User: What chemical problem does this site on the ADP-ribosyl-(dinitrogen reductase) hydrolase from Rhodanobacteraceae pose for a nanobody?

Target: MIKFLPDCINKLLVDHQVSQKEVLECFANGEAIYLEDTDEEHRTDPPSWWFMAPTNRNRMLKVCFIRRDGDVVIKTAFEPSSGKHLELYRQRAGLPSCWPSEE

Starting nanobody: EVQLVESGGGLVQPGGSLTLSCAASGFTFSINIMAWYRQAPGKKRELVAFIALSGRARYMDSVKGRFTISRDNAKNSVYLQMNSLRAEDTAVYYCAASSPTRPEPSWGQGTLVTVSS

Modelled complex:
């Protein structure tokens, strides 16, 4: 089950202008695989996972989640401010560098 | 137990066609992203195509217009229709699955596609 904790819901709406519906659309539109965040600066317990995918209106979001007690708990989701996140995702997921965002 | 079993590989001439199939079991197929990867001798494994839960498909540039990925949730299967095959498509093709609750990809054992005159 995908869960949004109350603090996360407020963060998504206020800080990032992202709705729960948009996050769920990203899971439905997932663009390859989920990546574990192994960066030592961002290491967590349990480990964080992330991916990038468009909403149904082609808004590209980065979605970060953890696994807890058999659930998927959303940590954050936001529109990336630079192409560096998308480039990293494409490299690690094996996607072409020019993967179209609007097809 | 999670199982992915590829089939449909073989020897084909340039310009020919093949359909790869991947039968899945041991997991809830309909909540998984399904993908095809390939690995040619001496090269790194590369993503060929994926199909999202929504049915949205994406392809690497070199196969776009020639390959079509599809899924049949009722049959727990994913397919790769490969048309206009070229020598550079020669590789072992792997089926892969992942979901938010099992994000580490599961892999099949692969099926060899050889495109040669």
């Amino acid at each position: 089950m995908i869960k949004f904790l109350p603090d996360c819901i407020n963060k998504l709406l206020v800080d990032h202008q992202v709705s729960q519906k948009e996050v769920l659309e990203c899971f439905a539109n997932g663009e390859a695989i989920y990546l574990e965040d192994t960066d030592e600066e961002h290491r967590t317990d349990p480990p964080s996972w992330w991916f990038m995918a468009p909403t149904n209106r082609n808004r590209m979001l980065k979605v970060c989640f953890i696994r807890r007690d058999g659930d998927v708990v959303i940590k954050t989701a936001f529109e990336p401010s630079s192409g560096k996140h998308l480039e990293l995702y494409r490299q690690r997921a094996g996607l072409p560098s020019c993967w179209p965002s609007e097809e | 137990e999670v199982q992915l079993v590829e089939s449909g590989g073989g020897l084909v001439q340039p310009g020919g066609s093949l359909t790869l199939s991947c039968a899945a079991s041991g997991f809830t197929f309909s909540i998984n992203i399904m993908a095809w990867y390939r690995q040619a001798p001496g090269k790194k494994r590369e993503l060929v195509a994926f199909i999202a839960l929504s049915g949205r498909a994406r392809y690497m540039d070199s196969v776009k217009g020639r390959f079509t990925i599809s899924r049949d949730n009722a049959k727990n299967s994913v397919y790769l229709q490969m048309n206009s095959l070229r020598a550079e498509d020669t590789a072992v093709y792997y089926c892969a699955a992942s979901s938010p609750t099992r994000p580490e990809p599961s892999w099949g054992q692969g099926t060899l596609v050889t495109v040669s005159s």

Advisor: The binder must cover aromatic side chains and exposed backbone while accommodating the charged groups among them. That calls for close nonpolar packing, with partners for polar atoms that lose their water. All structures and binding effects here are model predictions, not experimental measurements.

Numbering is sequential along each chain, with no antibody scheme. Initially, the binder's CDR2 loop meets target Ala28 to Ala32, while CDR3 lies against target Phe27, Tyr34, Trp49, Arg67 and Val72. Each step changes the binder and is compared with the baseline, the best design so far.

User: What happens with Ser99 to Gly?

Advisor: It ranks worse and is dropped. Either residue only grazes target Tyr34, but the binder shifts, and its Ser54 loses a backbone hydrogen bond to target Ala28. Glycine may loosen CDR3 enough to disturb distant contacts.

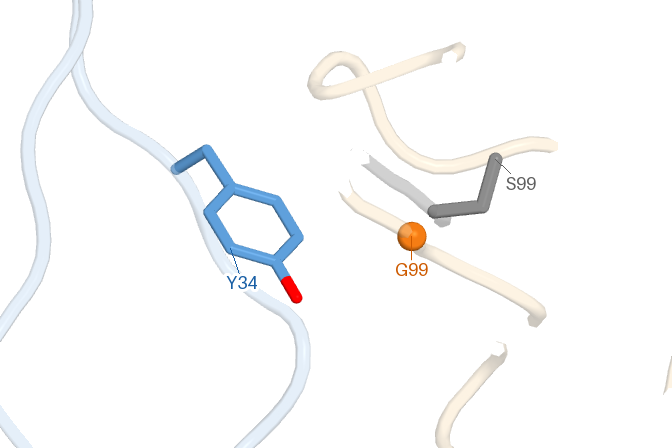
Binder Ser99 to Gly near target Tyr34, with the old side chain gray, the new orange and target residues blue. Only one of the repeated predictions is pictured each time, with dashes for its possible hydrogen bonds; the description keeps to bonds found in a majority of the models.

User: And Ser98 to Arg?

Advisor: This is predicted to be deleterious, so serine stays. Serine rests against target Tyr34, whereas arginine reaches target Ala32 and Ile33. Binder Ile33 and Pro103 also leave that tyrosine. Although CDR3 gains backbone hydrogen bonds to target Arg67, the long side chain may disrupt local packing.

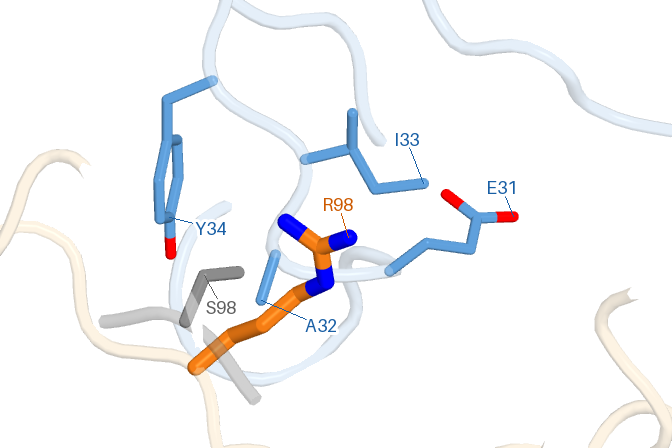
Binder Ser98 to Arg, with target Glu31, Ala32, Ile33 and Tyr34.

User: What about Ser54 to Asn in CDR2?

Advisor: The modelled interface deteriorates, and the baseline stands. Asparagine keeps serine's hydrogen bonds to the target's Ala28 backbone and Asn29, so the contacts do not explain the result.

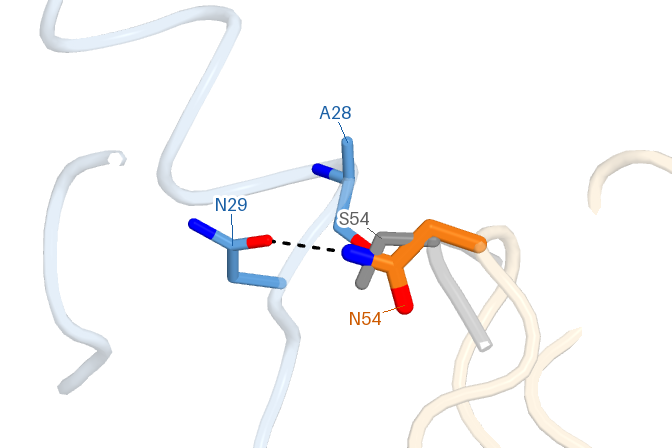
Binder Ser54 to Asn beside target Ala28 and Asn29.

User: How does Pro103 to Glu fare?

Advisor: It ranks better and enters the baseline. In CDR3, proline touches target Tyr34, Trp49 and Arg67; glutamate keeps only the tryptophan. Elsewhere, packing on target Tyr34 thins, but binder Met60 gains target Pro96 and Trp99, and binder Arg58 hydrogen-bonds to target Ser101. The benefit may come from this redistribution, since the new carboxylate forms no salt bridge.

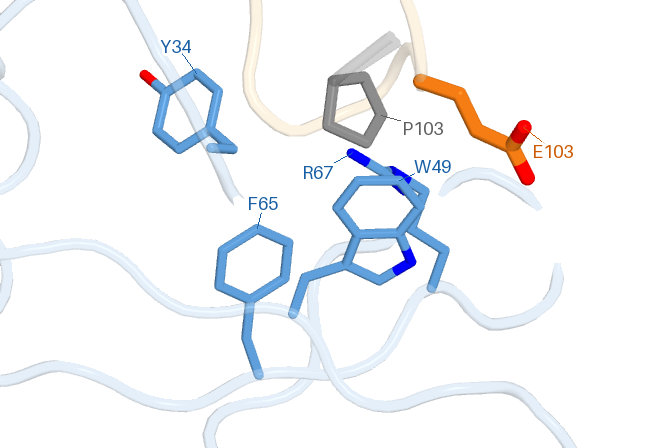
Binder Pro103 to Glu, with target Tyr34, Trp49, Phe65 and Arg67.

User: What does Thr101 to Leu do?

Advisor: It is predicted to be deleterious and is not kept. Threonine only skims the target from CDR3, while leucine settles against target Asp71 and Val72. However, binder Met60 loses its packing, and binder Arg58 trades target Ser101 for a salt bridge with target Glu31. The distant losses may outweigh the local gain.

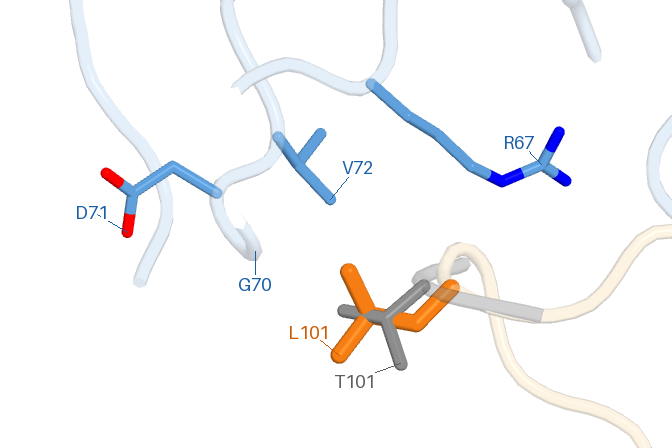
Binder Thr101 to Leu near target Arg67, Gly70, Asp71 and Val72.

User: Suppose Leu53 to Ser, Arg58 to Lys and Pro100 to Lys come together?

Advisor: That design ranks far worse and is discarded. It cannot be placed reliably on the target, so its contacts are unknown. In the baseline, binder Leu53 covers target Ala28, binder Arg58 meets target Trp99 and Ser101, and binder Pro100 nestles among target Phe27, Tyr34, Phe65 and Val72. Burying lysine's charge in that nonpolar cluster is plausibly costly, but this step isolates no single change.

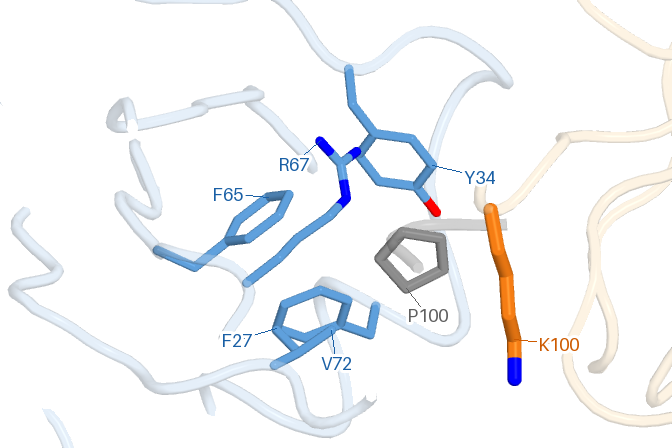
Binder Pro100 to Lys, laid onto the earlier design's pose, with target Phe27, Tyr34, Phe65, Arg67 and Val72.

User: And Leu53 to Ile, Ser99 to Thr and Thr101 to Phe?

Advisor: The modelled interface improves, and all three join the baseline. Isoleucine preserves the packing and backbone hydrogen bond with target Ala28, and binder Thr99, like serine, only brushes target Tyr34 and Arg67. Phenylalanine turns a marginal contact into packing against target Met1, Asp71 and Val72. The ring may help, but the credit belongs to the group, and the leucine result shows that hydrophobic bulk at binder position 101 is not sufficient.

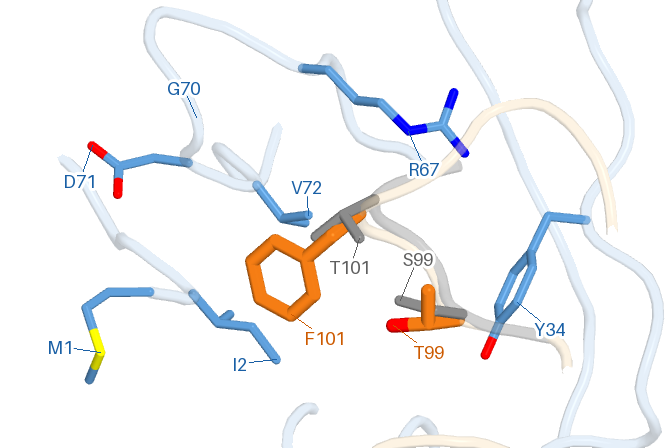
Binder Thr101 to Phe and Ser99 to Thr, with target Met1, Tyr34, Arg67, Asp71 and Val72.

User: What follows from Tyr59 to Arg?

Advisor: It is predicted to be neutral, so tyrosine remains. This CDR2 tyrosine hardly reaches target Trp99 and Pro100. Arginine forms a salt bridge with target Glu102, while binder Lys64 loses its hydrogen bond to the target backbone. Charge pairs compete with water, which may limit the gain.

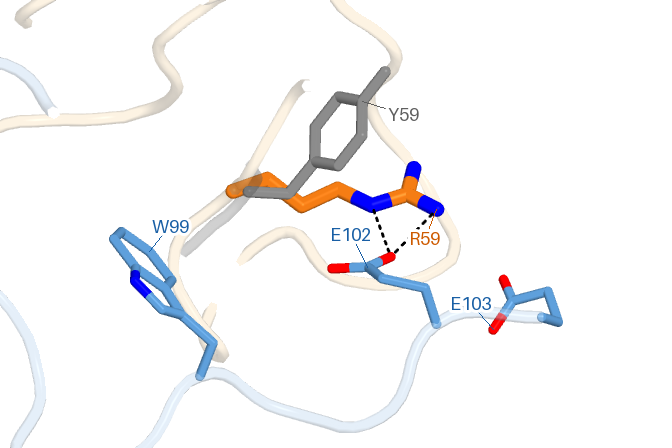
Binder Tyr59 to Arg near target Trp99, Glu102 and Glu103.

User: How about Ile33 to Leu, Ser98 to Glu and Pro100 to Val?

Advisor: The modelled interface deteriorates sharply, and none is kept. Leucine in CDR1 exchanges target Gly30 for Glu31, and valine retains proline's contacts. Glutamate loses serine's hydrogen bond to the backbone of target Ala32, and binder Met60 and Lys64 lose contacts too. Together with the arginine result, this suggests that long, charged residues suit binder position 98 poorly, though the other changes may contribute.

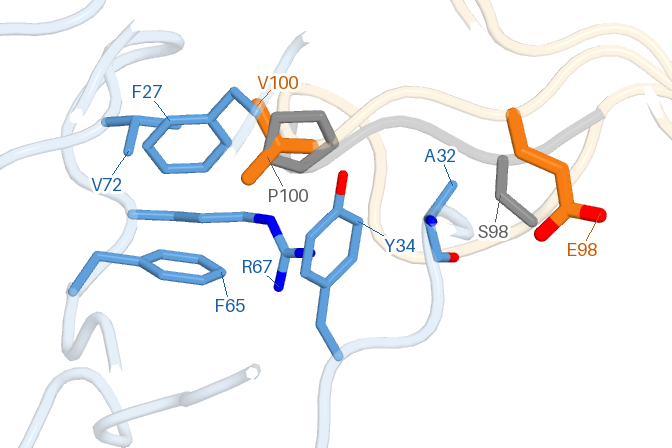
Binder Pro100 to Val and Ser98 to Glu, with target Phe27, Ala32, Tyr34, Phe65 and Val72.

User: What about Ile31 to Leu in CDR1?

Advisor: It ranks worse, leaving the baseline as it is. Neither residue has a lasting target contact, so the effect is presumably indirect. Binder Arg58 gains a salt bridge with target Glu31, but binder Met60 leaves target Trp99 and binder Lys64 loses its hydrogen bond.

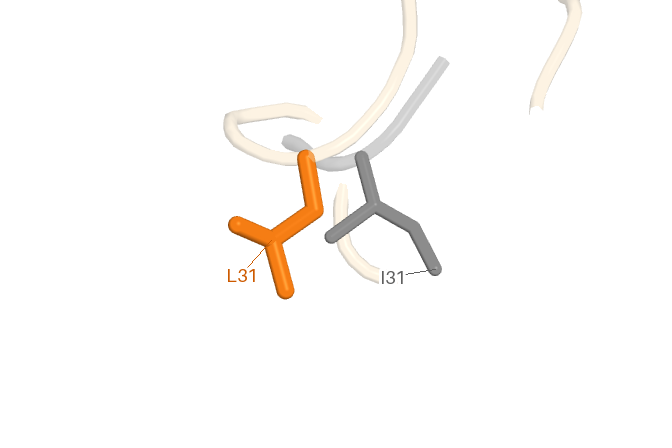
Binder Ile31 to Leu, with no target residue close enough to draw.

User: And Ile33 to Thr?

Advisor: This is predicted to be beneficial and is carried forward. Isoleucine lies against target Gly30 and Ala32; threonine lies against target Glu31 and Ala32, while binder Phe50 picks up the glycine. The smaller branched side chain may let its neighbors settle on this stretch. Its hydroxyl makes no hydrogen bond to the target, and binder Lys64 and Ser98 lose theirs, so fit seems the likelier explanation.

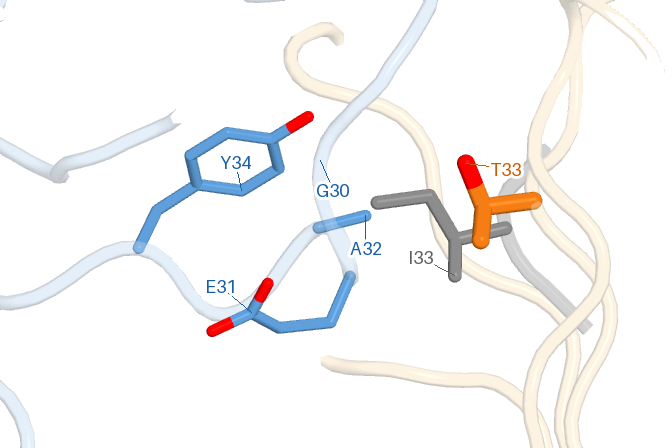
Binder Ile33 to Thr beside target Gly30, Glu31, Ala32 and Tyr34.

User: What do Phe50 to Asn, Ile53 to Gly and Glu103 to Gln do together?

Advisor: They are predicted to be strongly deleterious and are dropped. Glutamine stays on target Trp49, removes a negative charge near target Glu36 and hydrogen-bonds to target Arg67. In CDR2, however, asparagine gives up phenylalanine's packing on target Gly30, Glu31 and Trp99, and glycine loses both packing and backbone bonding with target Ala28. The binder shifts, and the CDR2 losses probably overwhelm any benefit from glutamine.

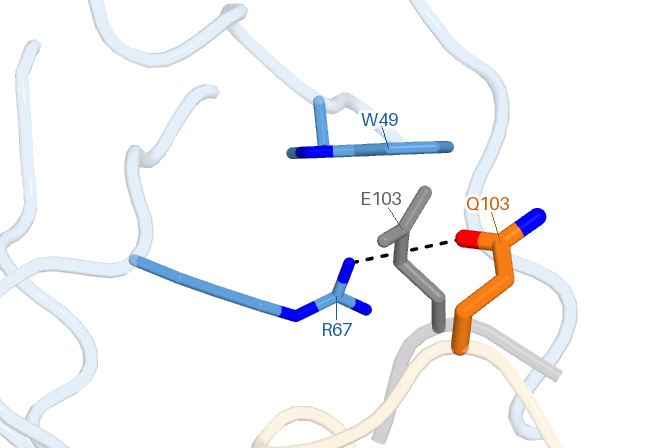
Binder Glu103 to Gln, with target Trp49 and Arg67.

User: How does Ile31 to Leu fare on the current baseline?

Advisor: Here it ranks about the same and is not adopted. Again, neither side chain steadily engages the target. The earlier penalty is absent with binder Thr33 present, suggesting that the effect depends on nearby residues.

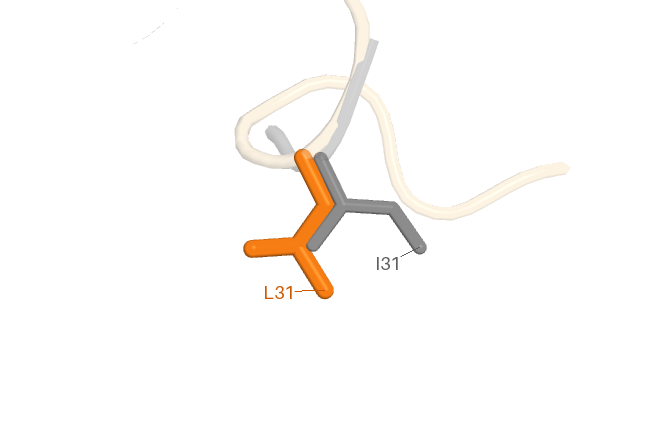
Binder Ile31 to Leu, without any target residue within drawing distance.

User: What happens with Arg56 to Gln?

Advisor: The modelled interface is about as good as before, and arginine stays. Its hydrogen bond from CDR2 to target Asn58 gives way to a glancing contact with target Asn29, so that bond appears to contribute little.

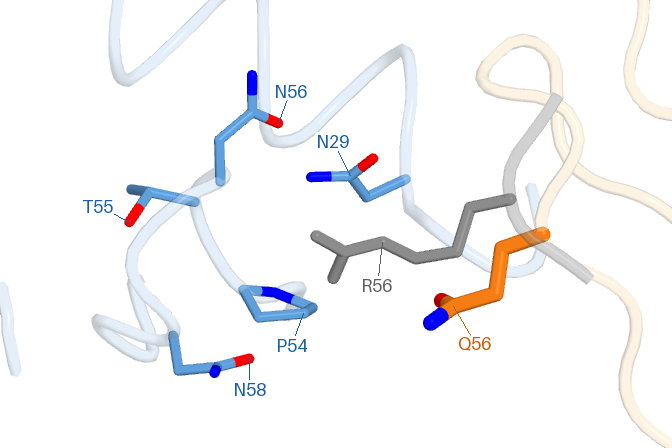
Binder Arg56 to Gln near target Asn29, Pro54 and Asn58.

User: And Arg58 to Glu, Thr99 to Ser and Arg102 to Asn?

Advisor: The combination ranks far worse, so the baseline holds. Glutamate exchanges arginine's packing on target Pro100 for target Trp99 and Ser101, hydrogen-bonding to the latter. Binder position 99 still grazes target Tyr34, and binder position 102 keeps its backbone bond to target Arg67. These contacts do not explain the drop. A more negative binder may suit this glutamate-bearing site poorly, but that is an inference.

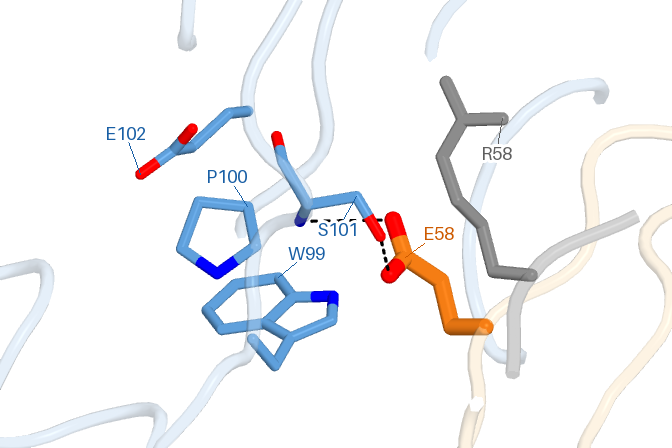
Binder Arg58 to Glu, with target Trp99, Pro100, Ser101 and Glu102.

User: What about Arg56 to Lys?

Advisor: It is predicted to be neutral and is not retained. Lysine loses the hydrogen bond to target Asn58 and only skims target Asn29, Pro54 and Glu103. As with glutamine, the position seems tolerant of another flexible polar residue.

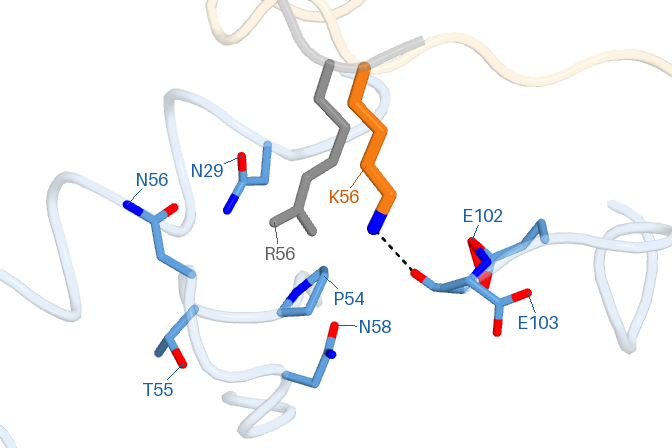
Binder Arg56 to Lys near target Asn29, Pro54, Asn58 and Glu103.

User: What does Asn32 to Tyr do?

Advisor: It ranks level with the baseline, which keeps asparagine. Neither residue holds a target contact from this CDR1 position, so the ring adds no packing. Binder Pro100 loses touch with target Val72 without evident cost.

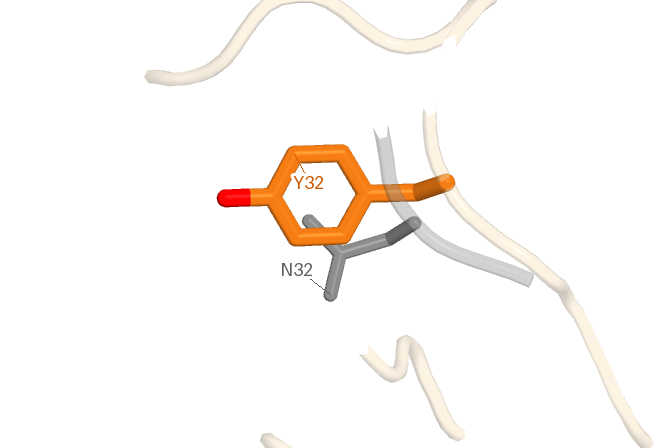
Binder Asn32 to Tyr, with no target residue near enough to show.

User: And Ser54 to Val, Arg56 to Tyr and Thr99 to Ala?

Advisor: Together they are predicted to be strongly deleterious and are discarded. No dependable bound arrangement emerges. In the baseline, binder Ser54 hydrogen-bonds to target Ala28 and Asn29, binder Arg56 bonds to target Asn58, and binder Thr99 brushes target Tyr34. Valine lacks serine's hydroxyl, a plausible cause, but its effect cannot be separated from the others.

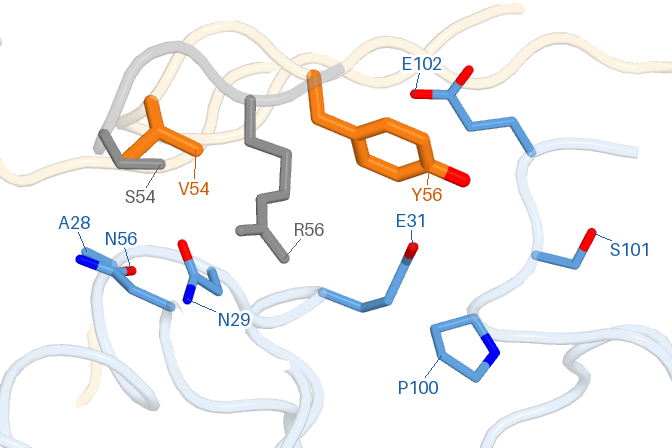
Binder Ser54 to Val and Arg56 to Tyr, with target Ala28, Asn29, Glu31 and Asn56.

User: Which design is best overall?

Advisor: It carries Ile33 to Thr, Leu53 to Ile, Ser99 to Thr, Thr101 to Phe and Pro103 to Glu. It ranks far better than the start, and its interface is predicted with confidence.

Final nanobody: EVQLVESGGGLVQPGGSLTLSCAASGFTFSINTMAWYRQAPGKKRELVAFIAISGRARYMDSVKGRFTISRDNAKNSVYLQMNSLRAEDTAVYYCAASTPFREEPSWGQGTLVTVSS

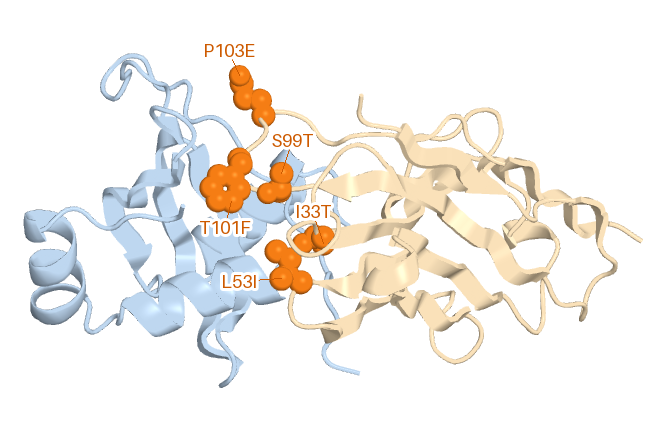
The final complex, with the target pale blue, the binder pale orange and side chains that differ from the start as orange spheres.

User: So what does this target want from a binder?

Advisor: The predictions favor CDR2 fitted closely against target Ala28 to Glu31. On the binder, that means aromatic Phe50 for packing, an aliphatic residue at 53 with its backbone bonded to the target, and small, hydrogen-bonding Ser54, where even asparagine ranks worse. Nearby, threonine is preferred to isoleucine at binder position 33.

In CDR3, they favor nonpolar Pro100 against target Phe27, Tyr34, Phe65 and Val72, with the loop's backbone bonded to target Arg67. Binder Phe101 extends the packing to target Met1, though it is supported only alongside binder Ile53 and Thr99. Glutamate is preferred to proline at binder position 103, against target Trp49, despite a like charge nearby.

Binder positions 32, 56 and 59 tolerate the single changes tried. The predictions disfavor glycine at binder position 99, arginine at 98 and leucine alone at 101. Less certainly, because the evidence comes from combined changes, they argue against burying a charge at binder position 100, stripping CDR2 of its packing or its hydroxyl at 54, and replacing binder Arg58 and Arg102 with acidic or neutral residues.